# Side-chain swaps in an antibody Fv against a BON domain-containing protein

The target, a BON domain-containing protein from Planctomycetia (possibly a single domain of it): MNACDIFTTEPTTVLTSSPLPQLRRLSVTTTDHEVVITGRVTSYYMKQLAQESIRSVLGTRRLLNHVEVCPN

The starting antibody Fv: VH: QITLKESGPTLVKPTQTLTLTCTFSGFSLSTPLINVSWIRQPPGKALEWLASINSDDDKANNPSLKSRLTVTKDTSKNQVVLTMTNMDPVDTATYYCARDRASIYTPPYTDVWGQGTLVTVSS VL: DIQMTQSPSSLSTSVGDRVTITCRASQGIDDELAWYQQKPGKAPKLLIYAASSLQSGVASRFSGSGSGTDFTFTISSLQPEDVATYFCQQTFVDPLTFGQGTKLEIK

Backbone model:
């Protein structure tokens, strides 16, 4: 891809194709106005990574990061 | 060049509150996936993670110390502040601030550490 | 909490020797492990992240391998400047935890 390509990737596909196993297990609900991430990860940083992975494909929608950090 | 430096008191009495400031340069805490952590090392013992703060003011604390810890930041001053209440002699340690980072493709790691400051808690 | 157990706790060997240090996690942590070097009186320095990725500017004699629970850190040919304590750290589960360290000395 060069700098002129427009790249439309669905939020769910970003997570399910992630090289990070914990992100592949998360769920995404998308509406016209928002993207909601749900599921469980084991660390604060992994929750942050889930939202940053999606940020480039949000468009004008609001991101709601409802991922739970469950250490055990 | 990326640097972090811890400052604050080196001697604290039991029950007092410790306040440490991390002043950093060469990066901004407004950058996504760049976090600052506080980590301590008691003399001769393992490192212990205390807390982290990110660009969105989201925080993570070590659960064993959660009620005693507060972390805040001032992005315009490139500072992060740790407050730890009810200090006890077992809290004697070298306290470090450090930069954590990741990419959306790699797990996180701590790539730059401050020089550390020894805090002694004694009567 | 995930307990990180390093072996050995100390090691004395000769310049040019191959050094192997192991780190075992009390539960699976995928590849979310880093290795640090700490010289006396100094802060830790990152060597390896994501179990096997060499940090920029770190000598190629340092390497890491493993996934899951068992991890290995290797110095292919020990140099005098490698005298230090080495720590592993897991970043898979909060609270983040470190191994107790391996003190490396030269005979």
């Amino acid at each position: 891809m060069n700098a002129c390509d427009i790249f439309t990737t669905e939020p769910t596909t970003v997570l399910t194709s992630s090289p990070l196993p914990q992100l592949r297990r998360l769920s995404v609900t998308t509406t016209d106005h928002e993207v909601v991430i749900t599921g469980r990860v084991t660390s604060y940083y992994m929750k942050q990574l889930a939202q940053e992975s999606i940020r480039s494909v949000l468009g004008t929608r609001r991101l709601l990061n409802h991922v739970e950090v469950c250490p055990n | 060049q990326i640097t972090l430096k811890e400052s604050g008191p080196t001697l604290v009495k039991p029950t007092q509150t410790l306040t440490l400031t991390c002043t950093f340069s060469g990066f901004s805490l407004s950058t996504p996936l760049i976090n600052v952590s506080w980590i301590r090392q008691p003399p001769g013992k393992a490192l212990e993670w205390l807390a982290s703060i990110n660009s969105d003011d989201d925080k993570a604390n070590n659960p064993s110390l959660k009620s005693r810890l507060t972390v805040t930041k001032d992005t315009s001053k490139n500072q992060v502040v740790l407050t730890m209440t009810n200090m006890d002699p077992v809290d004697t340690a070298t306290y470090y601030c450090a930069r954590d980072r990741a990419s959306i493709y790699t797990p996180p790691y701590t790539d730059v550490w401050g020089q550390g400051t020894l805090v002694t808690v004694s009567s | 909490d995930i307990q990180m157990t390093q072996s050995p706790s100390s090691l004395s060997t000769s310049v040019g020797d191959r050094v192997t240090i192991t780190c075992r996690a009390s539960q699976g942590i995928d590849d979310e492990l880093a290795w640090y070097q700490q010289k006396p009186g100094k802060a830790p320095k990152l060597l390896i992240y994501a179990a096997s990725s060499l940090q920029s500017g770190v000598a190629s004699r340092f390497s890491g391998s493993g996934s899951g629970t068992d991890f290995t850190f290797t110095i292919s040919s020990l140099q005098p400047e490698d005298v230090a304590t080495y720590f592993c750290q897991q970043t898979f589960v909060d609270p983040l935890t470190f191994g107790q360290g391996t003190k490396l000395e030269i005979k």

The site comprises the target's helical residues Pro21, Gln22, Tyr44, Tyr45, Met46, Gln48, Leu49, Glu52 and Ser53, and its loop residues Pro19, Leu20, Thr42, Ser43, Val69 and Pro71. Antibody residues are marked heavy or light, and numbering is sequential along each chain.

All structures are modeled, and every binding outcome is predicted from them, not measured. Each trial starts from the baseline, the best design so far.

## Trial 1: heavy p.Lys59Trp and p.Thr106Phe, light p.Phe92Tyr

Heavy Lys59 grazes target Tyr44, and heavy Thr106 grazes target Leu20 and Leu49. Light Phe92 rests against target Gln22 and has a backbone hydrogen bond with Thr42.

Here is the call for these swaps: predicted binding is about flat, so the baseline stays. All three replacements repeat the old contacts, and a reshuffling of hydrogen bonds around target Tyr45 apparently brings no net gain.

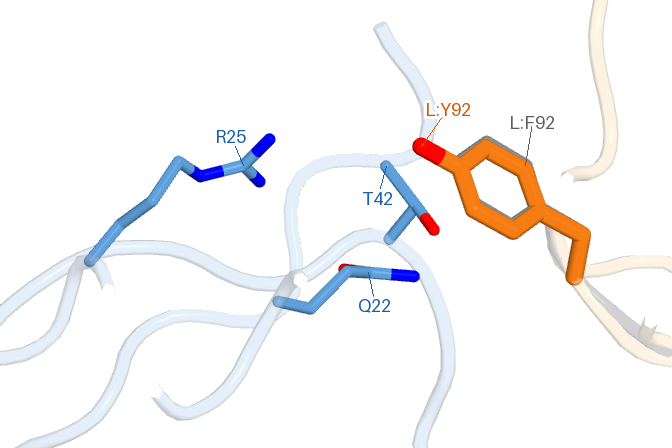
Light p.Phe92Tyr, with the old side chain gray, the new one orange, and target Gln22, Arg25 and Thr42 blue. Dashes in these pictures mark polar contacts in a single prediction; the text goes by what most predictions agree on, which may be fewer bonds.

## Trial 2: heavy p.Asn35Tyr, light p.Thr91Tyr

Heavy Asn35 lies against target Tyr45 and hydrogen-bonds to Gln48. Light Thr91 brushes target Ser43.

The pair likely disfavors complex formation and is dropped. Heavy Tyr35 only skims target Tyr44, Tyr45 and Gln48, light Tyr91 finds no lasting contact, and the antibody shifts. One or both rings may be too bulky for the original fit.

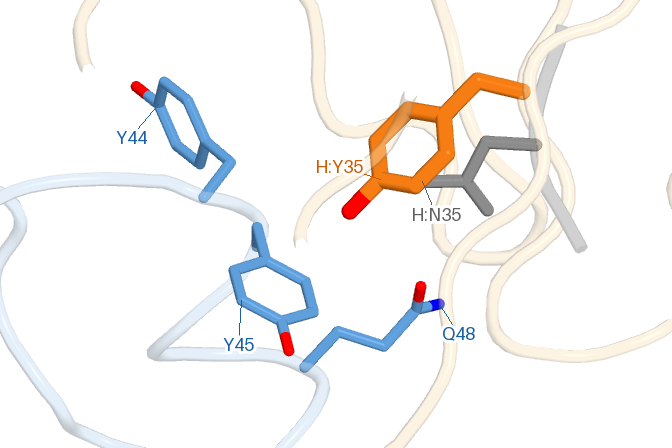
Heavy p.Asn35Tyr beside target Tyr44, Tyr45 and Gln48.

## Trial 3: heavy p.Asn35Ser and p.Tyr105Gly

Heavy Asn35, in CDR-H1, contacts target Tyr45 and Gln48. Heavy Tyr105, in CDR-H3, leans on target Pro19.

It seems that this pair, placed in the baseline, is favorable to predicted binding, and both swaps carry forward. Heavy Ser35 hydrogen-bonds to target Tyr44, while heavy Gly105 merely grazes target Pro19 and Leu20. Some contacts go, but target Gln48 gains hydrogen bonds with heavy Leu33, Ser55 and Asp56. Smaller side chains may let the loops settle against the helix.

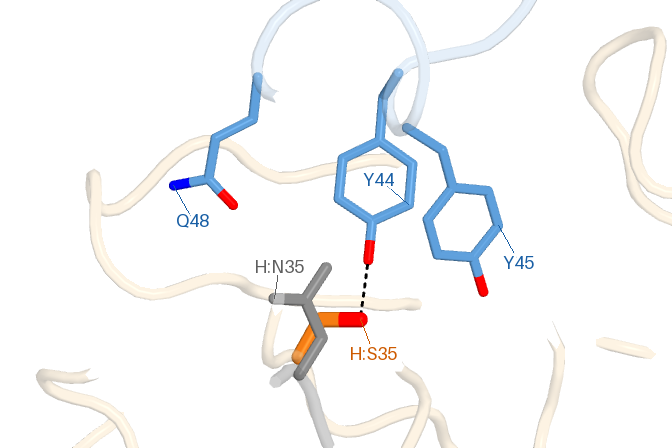
Heavy p.Asn35Ser beside target Tyr44, Tyr45 and Gln48.

## Trial 4: heavy p.Lys59Trp and p.Thr106Phe, light p.Pro95Gln

Heavy Lys59 and light Pro95 have no consistent contact, and heavy Thr106 skims target Leu20 and Leu49.

This variant is predicted to bind more tightly and becomes the baseline. Heavy Trp59 brushes target Tyr44, heavy Phe106 skims the same leucines, and light Gln95 stays unengaged. Elsewhere, heavy Ser35 gains a hydrogen bond to target Tyr45, as does light Glu32 to target Gln22. Both heavy swaps appear without benefit in trial 1, suggesting an indirect effect of replacing the proline or a dependence on the altered baseline.

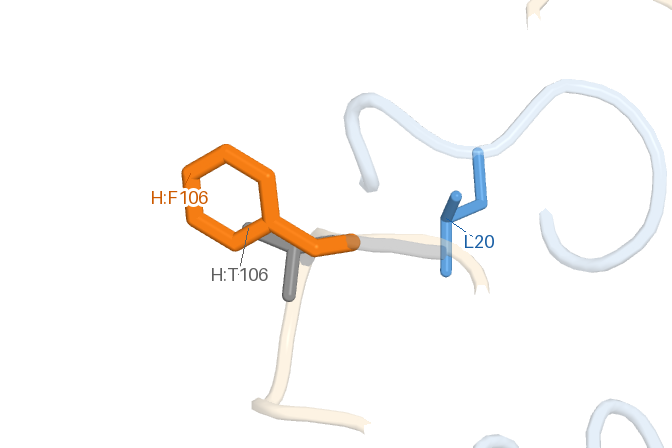
Heavy p.Thr106Phe beside target Leu20.

## Trial 5: heavy p.Leu33Trp, p.Ser37Met and p.Trp59Phe

Heavy Leu33 nestles against target Gln48, Leu49 and Glu52, with a backbone hydrogen bond to Gln48. Heavy Ser37 has no stable contact, and heavy Trp59 brushes target Tyr44.

Introduce these swaps and what you get is a steep decline in predicted binding, so none is kept. Heavy Trp33 retains the hydrogen bond but stops packing against target Gln48, heavy Met37 and Phe59 are unengaged, and light Glu32 loses target Met46. The indole may fit less well than leucine, though the other swaps could contribute.

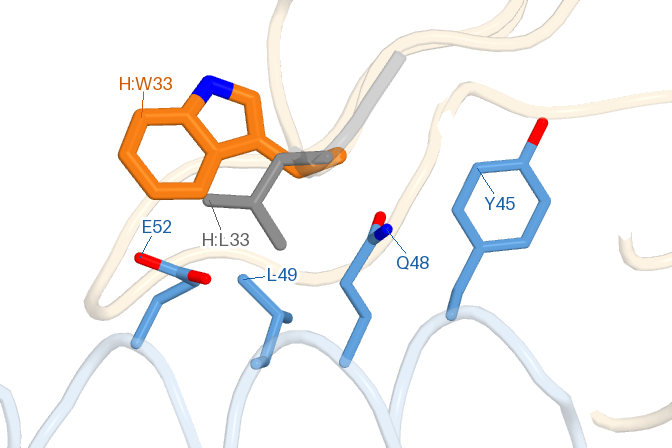
Heavy p.Leu33Trp beside target Tyr45, Gln48, Leu49 and Glu52.

## Trial 6: heavy p.Ser35His, p.Gly105Tyr and p.Pro108Met

Heavy Ser35 and Pro108 both touch target Tyr45, with the serine adding a hydrogen bond. Heavy Gly105 grazes target Pro19 and Leu20.

Here is the call: predicted binding is sharply down, and the baseline stands. The replacements keep those contacts, although light Glu32 again loses target Met46. Contacts explain little here, but all three residues grow, making crowding plausible.

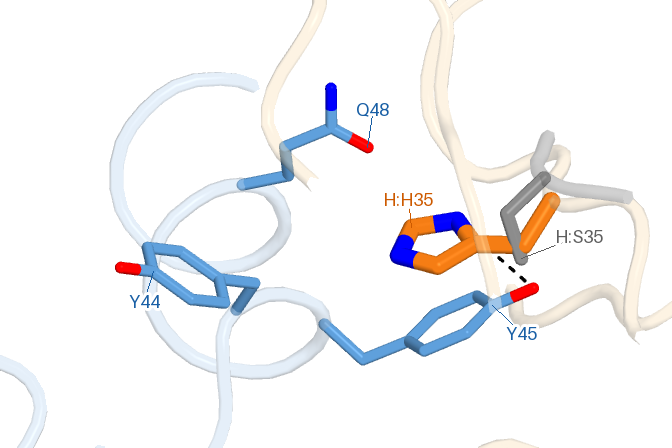
Heavy p.Ser35His beside target Tyr44, Tyr45 and Gln48.

## Trial 7: heavy p.Ser52Thr and p.Asp100Glu, light p.Asp30Thr

Heavy Ser52 lacks a regular partner, heavy Asp100 adjoins target Tyr45, and light Asp30 rests on target Pro21.

The set likely disfavors complex formation and is discarded. Heavy Thr52 remains unengaged, heavy Glu100 adds a backbone hydrogen bond to target Tyr45, and light Thr30 scarcely reaches target Pro21. That weakened contact, or glutamate's extra length, may outweigh the new bond.

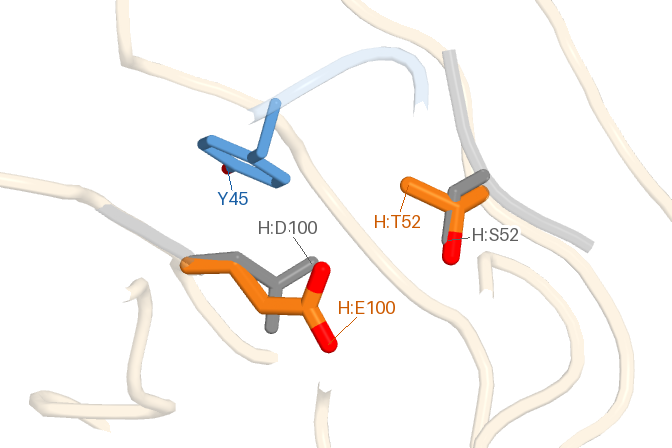
Heavy p.Asp100Glu and p.Ser52Thr with target Tyr45.

## Trial 8: heavy p.Gly105Leu and p.Phe106Tyr, light p.Phe92Ser

Heavy Gly105 and Phe106 skim the target's Pro19, Leu20 and Leu49 patch. Light Phe92 lies across target Gln22 and Thr42.

In the model, these swaps seem strongly unfavorable to binding, and the baseline holds. Heavy Leu105 now presses on target Pro19, while heavy Tyr106 remains peripheral. Light Ser92 preserves the backbone hydrogen bond to target Thr42 but loses both packing contacts, and light Asp94 stops packing against target Tyr44. Removing the ring is a plausible cost, despite new contacts elsewhere.

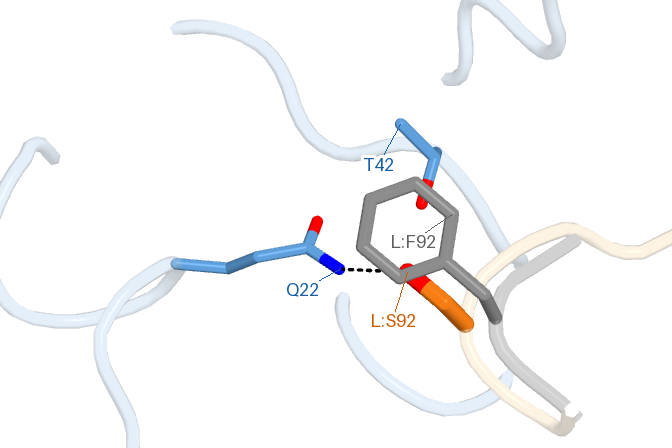
Light p.Phe92Ser beside target Gln22 and Thr42.

## Trial 9: heavy p.Gly105Tyr, light p.Val93Asn

Heavy Gly105 brushes target Pro19 and Leu20, and light Val93 sits against target Pro71.

Introduce this pair and predicted binding falls a long way, so neither is retained. Heavy Tyr105 reaches target Pro19, and light Asn93 trades target Pro71 for Thr42. The penalty could reflect the loss of a nonpolar contact, of glycine's backbone freedom, or both.

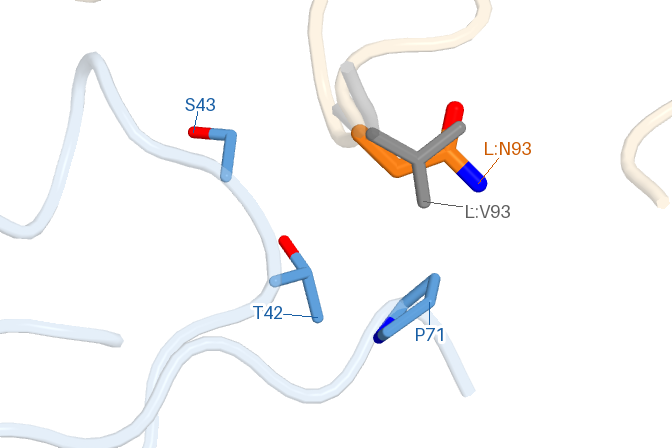
Light p.Val93Asn beside target Thr42, Ser43 and Pro71.

## Trial 10: heavy p.Leu33Asn and p.Pro108Tyr, light p.Asp94Ile

Heavy Leu33 contacts target Gln48, Leu49 and Glu52, and heavy Pro108 meets target Tyr45. Light Asp94 touches target Ser43 and Tyr44, hydrogen-bonding to the latter's backbone.

The variant is predicted to bind far more loosely than the baseline and is set aside. It cannot be placed reliably on the target, so its contacts are unknown. Isoleucine's side chain cannot accept a hydrogen bond, asparagine offers less nonpolar surface, and tyrosine adds bulk; any of these might matter.

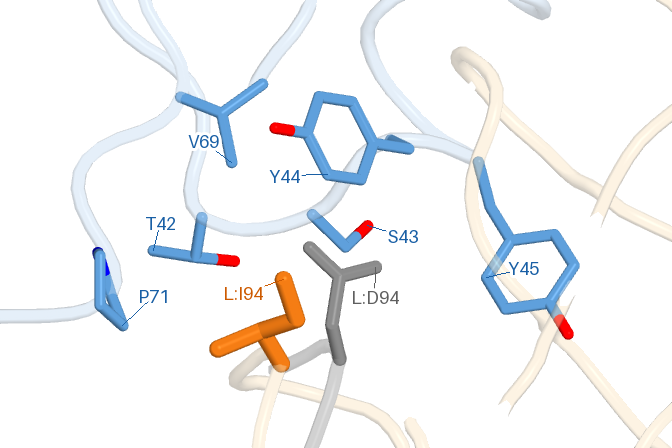
Light p.Asp94Ile, overlaid on the baseline pose, with target Thr42, Ser43, Tyr44, Tyr45, Val69 and Pro71.

## Trial 11: heavy p.Ile104His, light p.Phe92Ser

Heavy Ile104 touches target Ser53, and light Phe92 covers target Gln22 and Thr42.

The call for this pair is that predicted binding is far down, leaving the baseline unchanged. Heavy His104 moves to target Glu52, light Ser92 keeps only its backbone hydrogen bond, and heavy Ser35 loses its packing with target Tyr45. A second large decline involving light Ser92 suggests the ring matters, though neither trial isolates it.

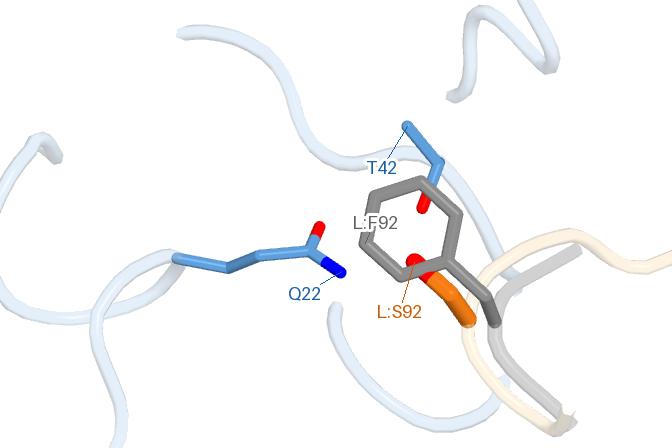
Light p.Phe92Ser with target Gln22 and Thr42.

## Trial 12: heavy p.Asp58Asn, p.Asp100Thr and p.Pro108Asn

Heavy Asp58 lies against target Tyr44, and heavy Asp100 and Pro108 against target Tyr45.

These swaps likely leave complex formation largely unaffected and are not adopted. All three contacts persist, heavy Asn58 adds a hydrogen bond to target Tyr44, and heavy Ile104 loses target Ser53. Neither negative charge appears essential.

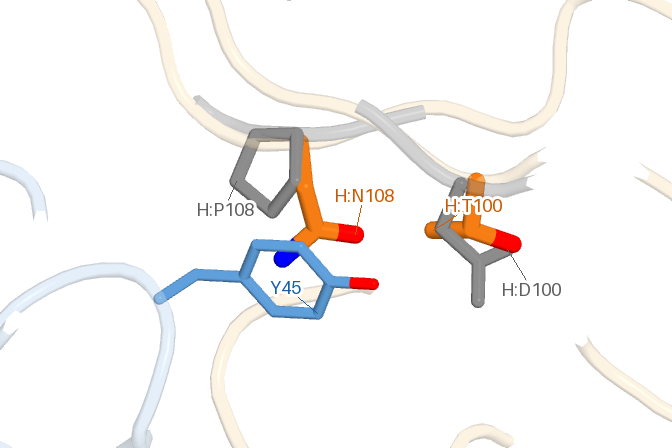
Heavy p.Asp100Thr and p.Pro108Asn with target Tyr45.

## Trial 13: heavy p.Asp100Tyr and p.Phe106His, light p.Asp94Asn

Heavy Asp100 meets target Tyr45, heavy Phe106 grazes target Leu20 and Leu49, and light Asp94 engages target Ser43 and Tyr44.

Placed in the baseline, this set seems unfavorable to predicted binding and is dropped. Each replacement keeps the old contacts. Heavy Ile104 loses target Ser53, but that also happens in trial 12, so contacts do not account for the decline.

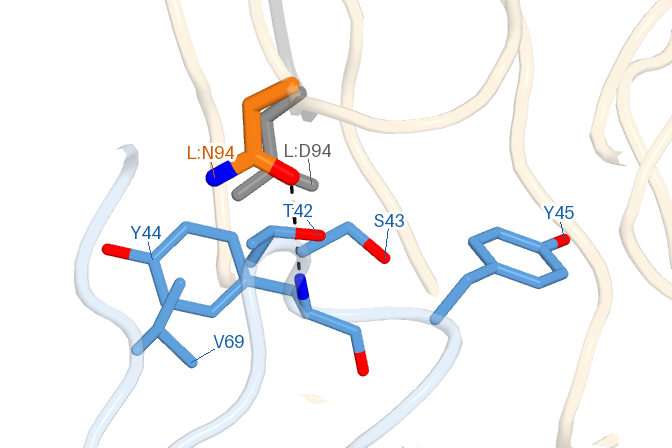
Light p.Asp94Asn beside target Thr42, Ser43, Tyr44, Tyr45 and Val69.

## Trial 14: heavy p.Asp100Thr and p.Pro108Ala, light p.Phe92Tyr

Heavy Asp100 and Pro108 adjoin target Tyr45, while light Phe92 spans target Gln22 and Thr42.

This variant is predicted to bind more tightly than the baseline and replaces it. The new residues keep the same partners, and heavy Ile104 again leaves target Ser53, so no added contact explains the gain. Heavy Thr100 and light Tyr92 each appear in an earlier neutral trial, suggesting that compact heavy Ala108, or the combination, refines the fit.

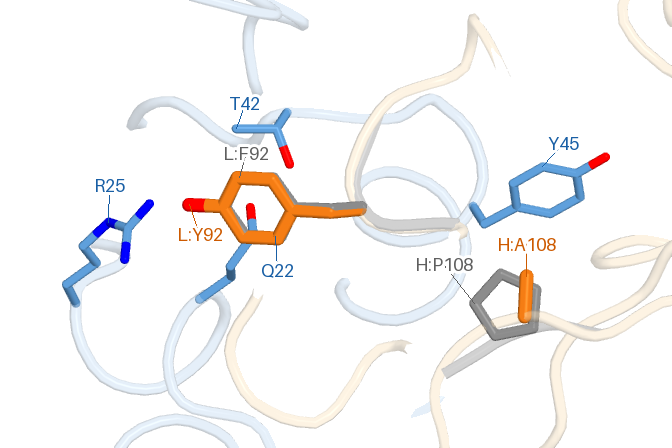
Light p.Phe92Tyr and heavy p.Pro108Ala with target Gln22, Arg25, Thr42 and Tyr45.

## Trial 15: heavy p.Leu33Gly and p.Phe106Thr, light p.Tyr92Phe

Heavy Leu33 rests on target Gln48, Leu49 and Glu52, heavy Phe106 skims target Leu20 and Leu49, and light Tyr92 covers target Gln22 and Thr42.

Introduce these swaps and what you get is a large decline in predicted binding, so the baseline remains. No dependable arrangement of the complex emerges. Heavy Thr106 and light Phe92 both occur in earlier baselines, making the missing leucine side chain the leading suspect.

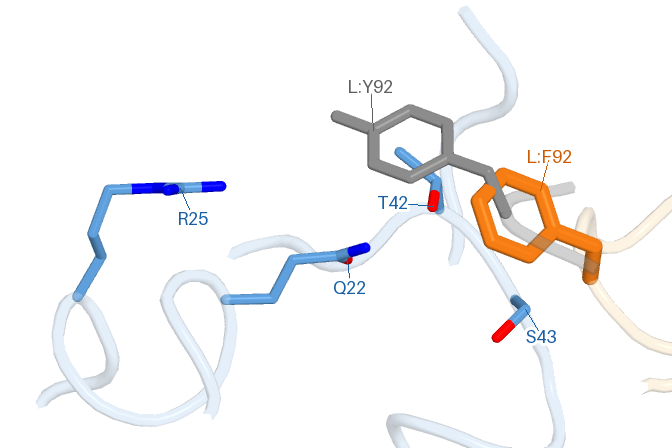
Light p.Tyr92Phe with target Gln22, Arg25, Thr42 and Ser43.

## The resulting design and the target's preferences

The best design overall comes from trial 14: VH: QITLKESGPTLVKPTQTLTLTCTFSGFSLSTPLISVSWIRQPPGKALEWLASINSDDDWANNPSLKSRLTVTKDTSKNQVVLTMTNMDPVDTATYYCARTRASIGFPAYTDVWGQGTLVTVSS VL: DIQMTQSPSSLSTSVGDRVTITCRASQGIDDELAWYQQKPGKAPKLLIYAASSLQSGVASRFSGSGSGTDFTFTISSLQPEDVATYFCQQTYVDQLTFGQGTKLEIK

It carries heavy p.Asn35Ser, p.Lys59Trp, p.Asp100Thr, p.Tyr105Gly, p.Thr106Phe and p.Pro108Ala, plus light p.Phe92Tyr and p.Pro95Gln. Its modeled interface is confident, and its predicted binding is far better than at the start.

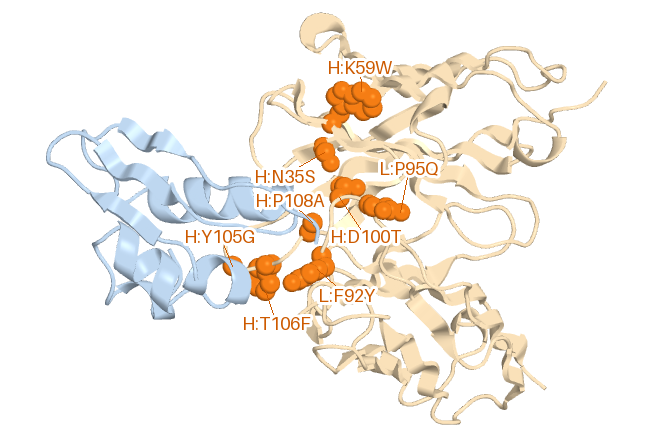
The whole final complex, with the target pale blue, the binder pale orange, and side chains that differ from the start as orange spheres.

Because the swaps come in groups, preferences at single positions are inferences. On the heavy chain, the predictions favor leucine at 33 against target Gln48, Leu49 and Glu52, and small residues at 35, 100 and 108 around target Tyr45. They also favor glycine at heavy 105, even though larger residues can reach target Pro19. Heavy Asp56 and Asp58 supply further contacts with target Gln48 and Tyr44, respectively.

On the light chain, they favor an aromatic ring at 92 across target Gln22 and Thr42, valine at 93 against target Pro71, and aspartate at 94 bonding to the backbone of target Tyr44.

The predictions argue against rings at heavy 35, bulky residues at heavy 100, 105 or 108, replacing heavy Leu33 with tryptophan, asparagine or glycine, and putting small polar residues at light 92 or 93.